The target is a polymerase nucleotidyl transferase domain-containing protein.

Target sequence: MYDNTELKILEQIYLKPGIHKRELSKQLKLGMPSIDYALKKIESLLKKQKSGNQIRYSLDYSKDALTPLLYNVEYLRLSKLPAKIKLSIKDFLKELKEKPIIVVIFGSYARGNYTKSSDIDILLVYQKVENEKQIENTAKKISMRTGTKINPVYLDYPVFKDSFHDPTKIFFKNLKKDKIILIGIDWWRQLKDEET

Starting nanobody, numbered sequentially: QVQLQESGGGLVQAGGSLRLSCAASGRNYYLIGMGWYRQAPGKERELVATISRYGLTNYADSVRGRFTIARDNAKNTVYLQMNSLNPEDTAVYYCNAIALRMGSLDDEQYWGQGTQVTVSS

Backbone model:
Amino acid sequence: MYDNTELKILEQIYLKPGIHKRELSKQLKLGMPSIDYALKKIESLLKKQKSGNQIRYSLDYSKDALTPLLYNVEYLRLSKLPAKIKLSIKDFLKELKEKPIIVVIFGSYARGNYTKSSDIDILLVYQKVENEKQIENTAKKISMRTGTKINPVYLDYPVFKDSFHDPTKIFFKNLKKDKIILIGIDWWRQLKDEET
Amino acid sequence: QVQLQESGGGLVQAGGSLRLSCAASGRNYYLIGMGWYRQAPGKERELVATISRYGLTNYADSVRGRFTIARDNAKNTVYLQMNSLNPEDTAVYYCNAIALRMGSLDDEQYWGQGTQVTVSS
């Protein structure tokens, strides 16, 4: 079982693939011996790449053990959002009649630069989208009820999968950088594992 | 499909100000960014200002410091505040939007009909 330091390091590597030890020490305000010790404990979950005299860390997405750890990371990130926003997301997802297989928050709430007037941007991936009107109407209803606009973005899984690896898709490039995954981390992990 | 409706153009004396607005409407789209381009008679359409959904702005050198672009995400509307206008700013101003089409998330560009801005000496 991993302690708080190891989980914080995992979170930083998750959010900033290719991060090096000096940046981890700076971000977490920990000395290098503490960083080295924690990295050794989680090294089986990591990939290393040499860049000059520095080692850069990324996650090894082939490891099933990442799935529950990343759910914990994402739950903690969600918990830091304003209560009104969390309630809006919860009510929206609860009232969808058809359930998506992947749910991702993106935009300003995922980046952490939101304001009181910011929209909730939420990606919904389905095996197949059956009722676009129901999605749109639910978003409108919850938006009016809570006073915060919900912008749903939805698509079928085959399109999502094909687009995930397409470097010309600017939306997906930004999505990979700034997101909070609420549902479907195992799907996401598998797609990341397929990237190389 | 996205429709763009521009407003706020007109005739103004040199040194004056105008505020353009452009509202995006339609179904099954997600806006990535909006902006303004202009085309003077006999010239190519040129960028004036853009703003991404996330607030990143870009300005042409000829308008930097005089024009300000802003957006209202709730209304899917972009504004161009144009100050210290000179006769060289005379052009048709076009609203531009880049949006994702739902289902495919392909990027698509949309243009307004244009609004005339005329700056007299």

All structures and binding effects here are computed, and none has been tested experimentally.

Q: What happens when the starting nanobody takes Tyr30 to Phe in CDR1, plus Leu100 to Asp, Gly103 to Asp and Leu105 to Phe in CDR3?

A: Predicted affinity falls. Neither design has a reliably modelled binding position, so contacts cannot explain why. The starting sequence remains the baseline, the design to beat.

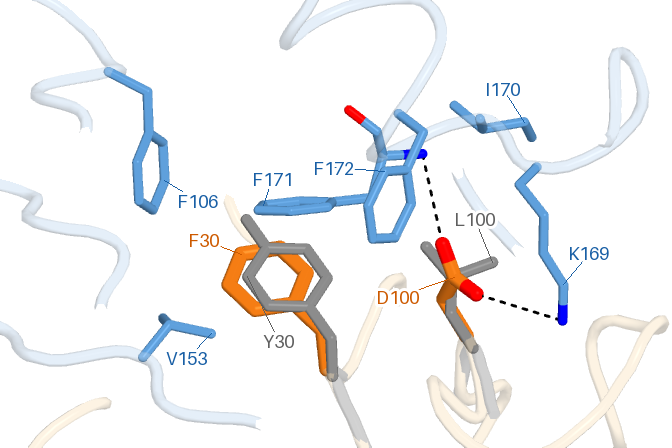
Tyr30 to Phe and Leu100 to Asp, with the old binder overlaid on the new pose, near target Phe106, Ile170 and Phe171 (old side chains gray, new orange, target blue). Only one of the repeated predictions is pictured each time, with dashes for its possible hydrogen bonds; some don't hold up in repeat predictions, and the text doesn't count them.

Q: What does Tyr30 to Phe do alone?

A: It is predicted to impair binding and is dropped. Only a hydroxyl is removed, but the placement is too uncertain to give that group a role.

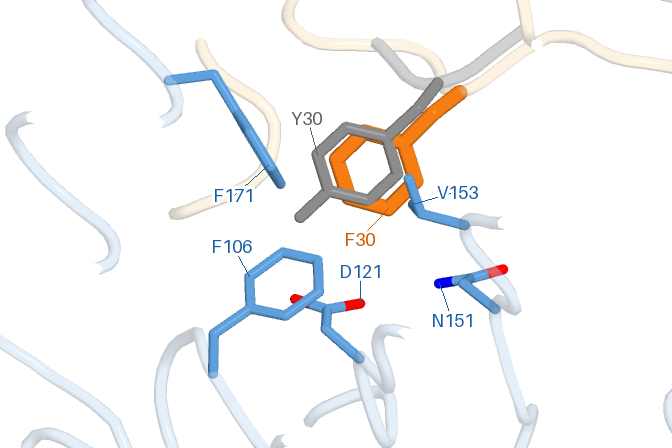
Tyr30 to Phe, with target Phe106, Asp121 and Phe171.

Q: How does Tyr30 to Leu compare with the baseline?

A: Predicted affinity falls again, so Tyr30 stays. Leucine is hydrophobic but lacks both ring and hydroxyl; no dependable pose shows whether that matters.

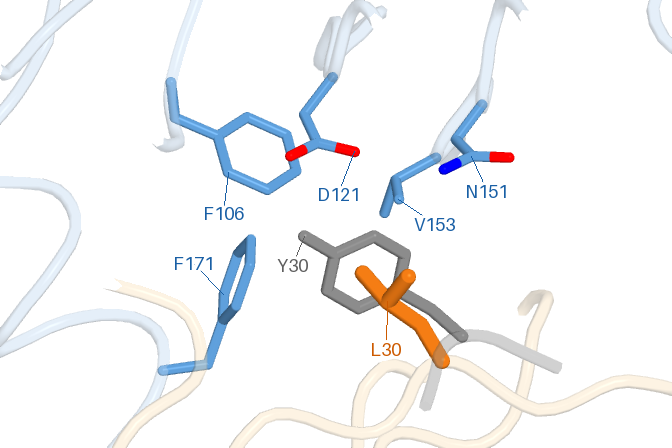
Tyr30 to Leu, with target Phe106, Val153 and Phe171.

Q: What follows from Leu105 to Ala in CDR3?

A: Predicted affinity rises sharply, and this mutant becomes the baseline. A defined pose emerges, with Ala105 resting against target Leu155 and Phe172 and its backbone hydrogen-bonding to target Lys169. A methyl group probably fits where leucine is too bulky, letting the loop approach closely.

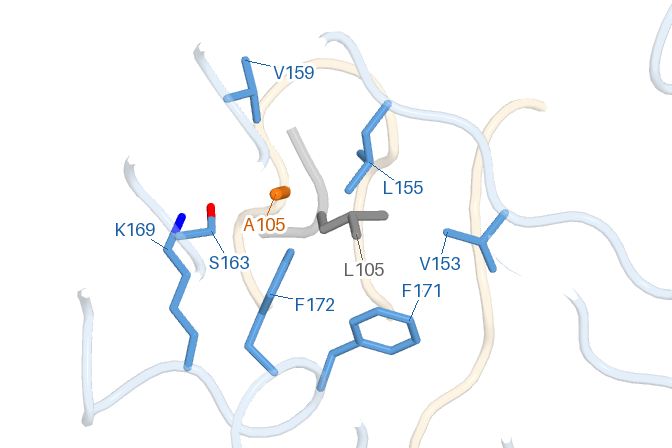
Leu105 to Ala, with target Leu155, Lys169 and Phe172.

Q: With Ala105 in place, what does Asp107 to Glu do in CDR3?

A: It is predicted to stabilize the complex and is carried forward. Asp107 lay against target Ile170 and hydrogen-bonded to its backbone. Glu107 keeps both interactions, adds a hydrogen bond to the backbone of target Phe171, and leans on target Lys169. Binder Ile32 also gains contact with Ile170. The extra methylene plausibly brings the carboxylate within better reach of the backbone NH groups.

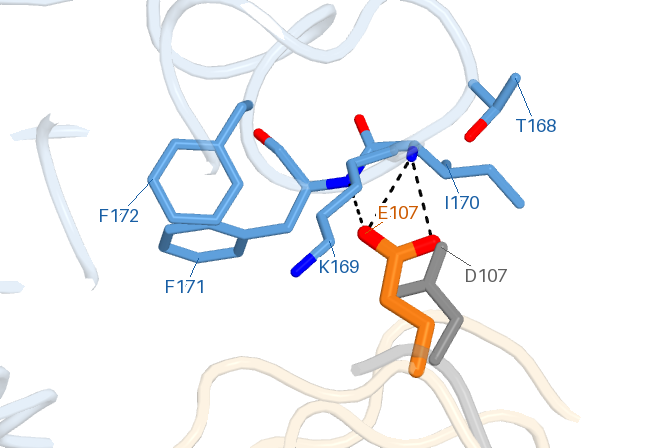
Asp107 to Glu, with target Lys169, Ile170 and Phe171.

Q: How does this baseline respond to Tyr30 to Asn?

A: The mutation is predicted to impair binding severely and is discarded. Tyr30 nestled among target Phe106, Asp121, Val153 and Phe171, hydrogen-bonding to Asp121; Asn30 retains only Val153. Binder Asn28 also loses its hydrogen bond to target Tyr154, and binder Arg53 nears the like-charged target Lys149. Since Phe and Leu also fared worse earlier, this largely hydrophobic site seems to prefer a ring with a polar tip.

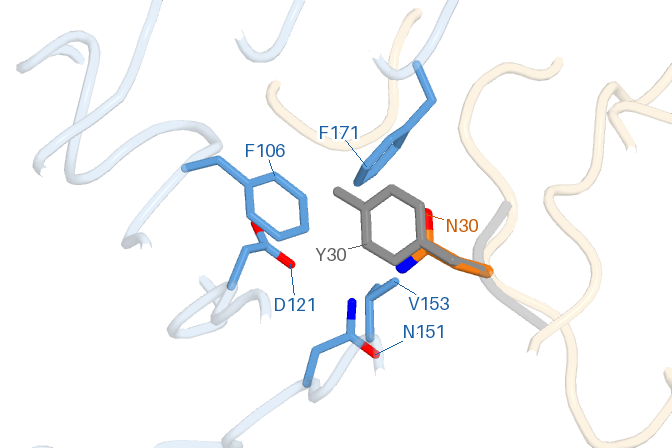
Tyr30 to Asn, with target Phe106, Asp121, Val153 and Phe171.

Q: What about Asn28 to Lys and Tyr30 to Val in CDR1, with Asp106 to Gln and Glu107 to Val in CDR3?

A: Predicted affinity falls steeply, leaving the baseline unchanged. The nanobody docks differently: Lys28 and Val30 make no lasting contact, Gln106 grazes target Tyr2 and Asn72, and Val107 lies against target Pro68, Tyr71, Asn72 and Tyr75. Losing the tyrosine ring and glutamate hydrogen bonds may release the original site, though no mutation is isolated.

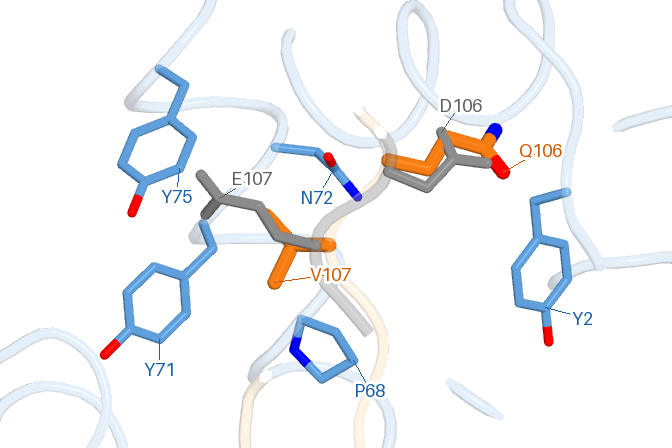
Glu107 to Val and Asp106 to Gln, with the old binder overlaid on the new pose, near target Pro68, Tyr71, Asn72 and Tyr75.

Q: What results from Asn28 to Lys, Leu100 to Trp, Ser104 to Tyr and Glu107 to Asp?

A: This set is predicted to destabilize the complex greatly and is not kept. No reliable pose remains. Reverting to Asp107 undoes an earlier gain, and tryptophan may crowd target Phe171, where Leu100 sat, but the individual effects cannot be separated.

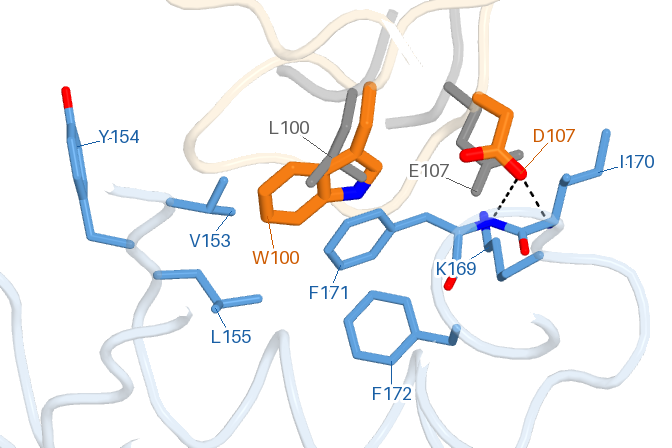
Glu107 to Asp and Leu100 to Trp, with target Lys169, Ile170 and Phe171.

Q: What is the effect of Ser104 to Thr in CDR3?

A: Predicted affinity is essentially unchanged, and the baseline stands. Both residues merely brush target Val159 and Lys169, so the added methyl apparently has little to engage.

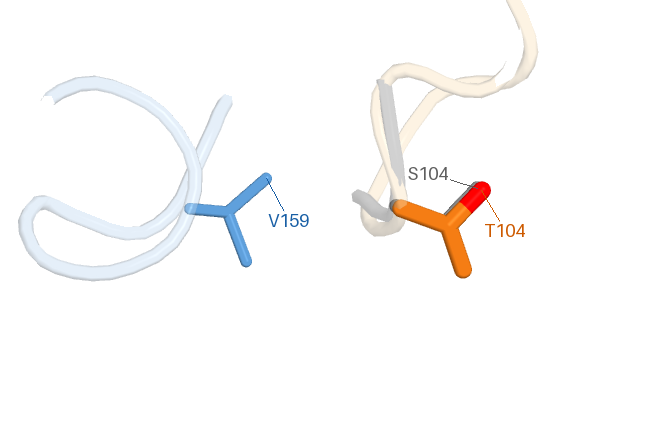
Ser104 to Thr, with target Val159.

Q: What does Tyr54 to Gly do in CDR2?

A: It leaves predicted binding about the same and is not adopted. Tyr54 rested on target Gly107 and Arg111, whereas glycine only skims target Arg111 and Asn113. The ring's packing seems to contribute little.

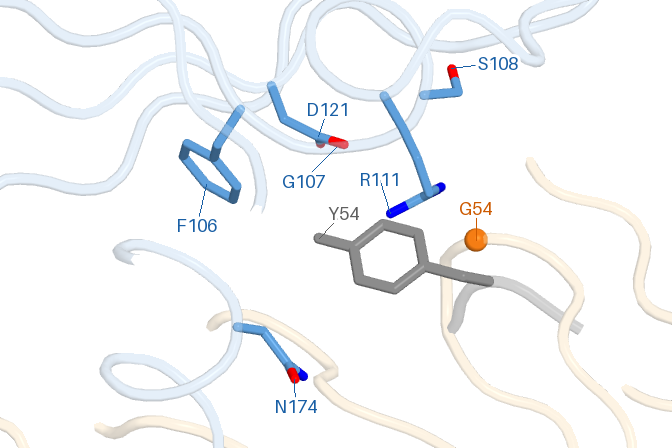
Tyr54 to Gly, with target Gly107, Ser108 and Arg111.

Q: And Tyr54 to Ile?

A: Predicted affinity holds level, so Tyr54 stays. Isoleucine contacts target Gly107, Ser108 and Arg111. Binder Arg53 gains a hydrogen bond to target Asn151 but approaches the positive Lys149, while binder Asn28 loses its bond to target Tyr154. With three very different residues faring alike, position 54 looks permissive.

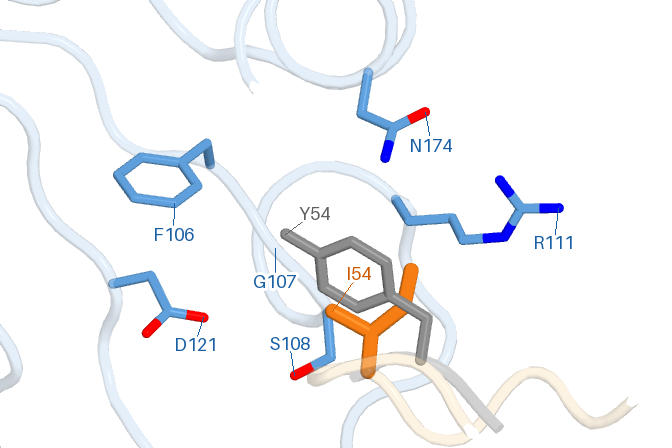
Tyr54 to Ile, with target Gly107, Ser108 and Arg111.

Q: How does a mutant fare with Ile32 to Trp in CDR1, plus Met102 to Gln, Gly103 to Phe and Ala105 to Tyr in CDR3?

A: It is predicted to impair binding heavily and is set aside, with no trustworthy pose. In the baseline, Ile32 meets target Ile170, Met102 covers target Val153 and Tyr154, and Gly103 forms a backbone hydrogen bond with Tyr154. Large rings may obstruct this close fit, consistent with alanine's advantage over leucine at 105, but no single cause is established.

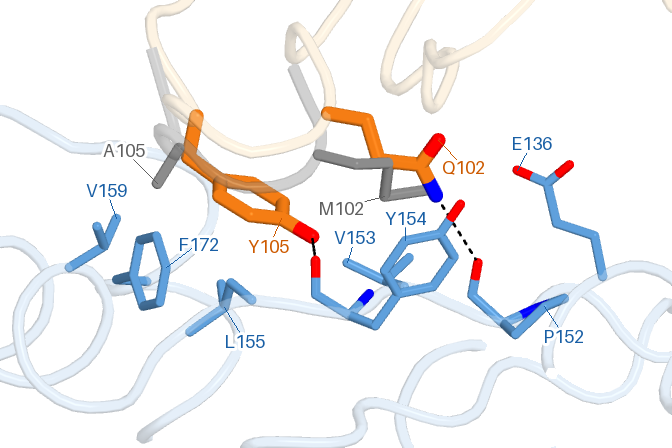
Ala105 to Tyr and Met102 to Gln, with target Val153, Tyr154, Leu155 and Phe172.

Q: What comes of Asn28 to Gly and Tyr29 to Phe in CDR1, with Met102 to Phe and Ser104 to Thr in CDR3?

A: Predicted affinity rises, and all four mutations enter the baseline. Phe102 takes over methionine's contacts with target Val153 and Tyr154, where a flat ring may fit better. Gly28 gives up the hydrogen bond to Tyr154, position 29 still has no stable partner, and Thr104 remains peripheral. Binder Tyr30 now also reaches target Asn151, and the backbone of framework Ala74 hydrogen-bonds to target Lys149. Thr104 was neutral alone, but the gain cannot be assigned to any one mutation.

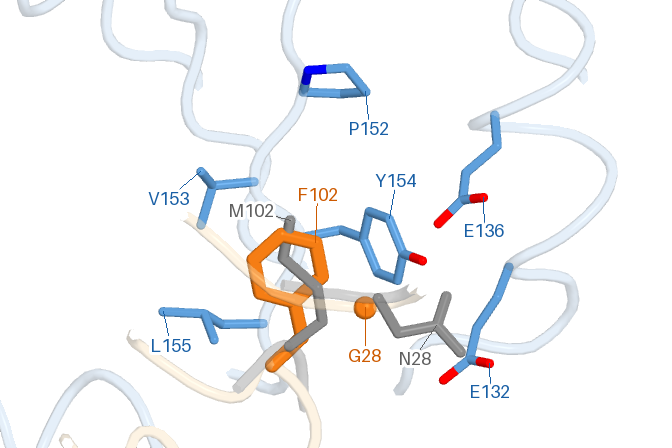
Met102 to Phe and Asn28 to Gly, with target Glu136, Val153 and Tyr154.

Q: From there, what do Tyr30 to Gln, Phe102 to Leu, Gly103 to Phe and Glu107 to Ile do?

A: They are predicted to destabilize the complex markedly and are rejected. The model no longer places the nanobody with confidence. Both aromatic contacts are replaced, glycine gains bulk beside target Val159, and isoleucine's side chain cannot reproduce glutamate's hydrogen bonds. Any of these could contribute.

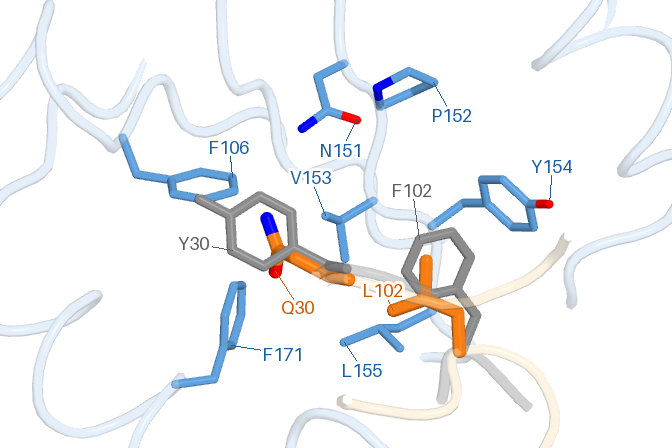
Tyr30 to Gln and Phe102 to Leu, with the mutant overlaid on the earlier pose, near target Phe106, Val153, Tyr154 and Phe171.

Q: What is the outcome of Gly28 to Ile, Ile32 to Leu, Leu56 to Tyr in CDR2, and Phe102 to Met?

A: Predicted affinity falls substantially, and the baseline holds. Met102 only grazes target Glu136 and Tyr154, while binder Phe29 moves onto target Val153 and Tyr154. Leu32 meets target Phe171 instead of Ile170, Ile28 finds no steady partner, and Tyr56 hardly reaches target Lys177. The Tyr30 contact with target Asn151 and the Ala74 hydrogen bond disappear. Methionine packed well at 102 earlier, which suggests a combined rearrangement.

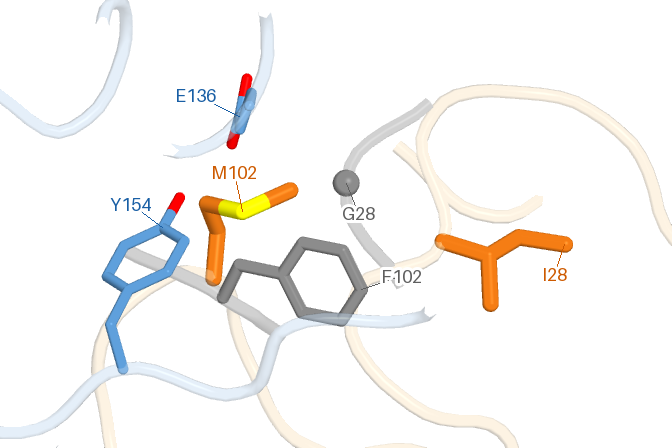
Phe102 to Met and Gly28 to Ile, with target Glu136 and Tyr154.

The best design carries Asn28 to Gly, Tyr29 to Phe, Met102 to Phe, Ser104 to Thr, Leu105 to Ala and Asp107 to Glu. It has a confidently modelled interface and is predicted to bind far better than the start.

Final sequence: QVQLQESGGGLVQAGGSLRLSCAASGRGFYLIGMGWYRQAPGKERELVATISRYGLTNYADSVRGRFTIARDNAKNTVYLQMNSLNPEDTAVYYCNAIALRFGTADEEQYWGQGTQVTVSS

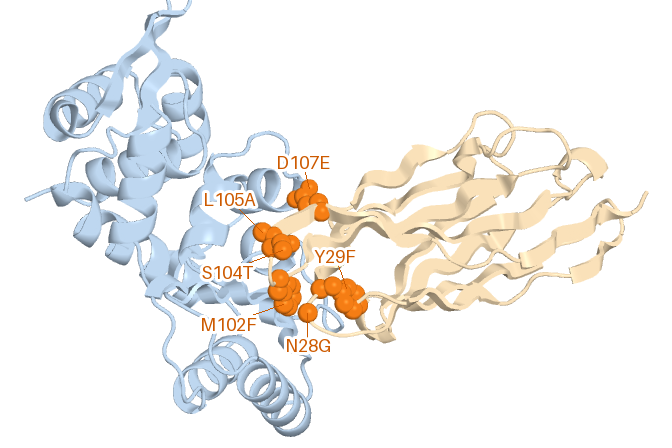
The whole final complex, target pale blue and binder pale orange, with side chains that differ from the start as orange spheres.

For this target, the predictions favor tyrosine at binder position 30, among target Phe106, Asp121, Asn151, Val153 and Phe171. They favor a small side chain at 105, against target Phe172, and glutamate at 107, reaching the backbone of target Ile170 and Phe171.

Less directly tested support comes from hydrophobic binder residues: Ile32 on target Ile170, Leu100 on Phe171, and Phe102 on Val153 and Tyr154. Binder Arg53, never varied, forms salt bridges with target Asp119 and Asp121. Position 54 tolerates variety, and 104 accepts serine or threonine.

The predictions argue against replacing Tyr30, shortening Glu107 or enlarging Ala105. Large rings at 32, 100, 103 and 104 also warrant caution, although they were tried only in combinations.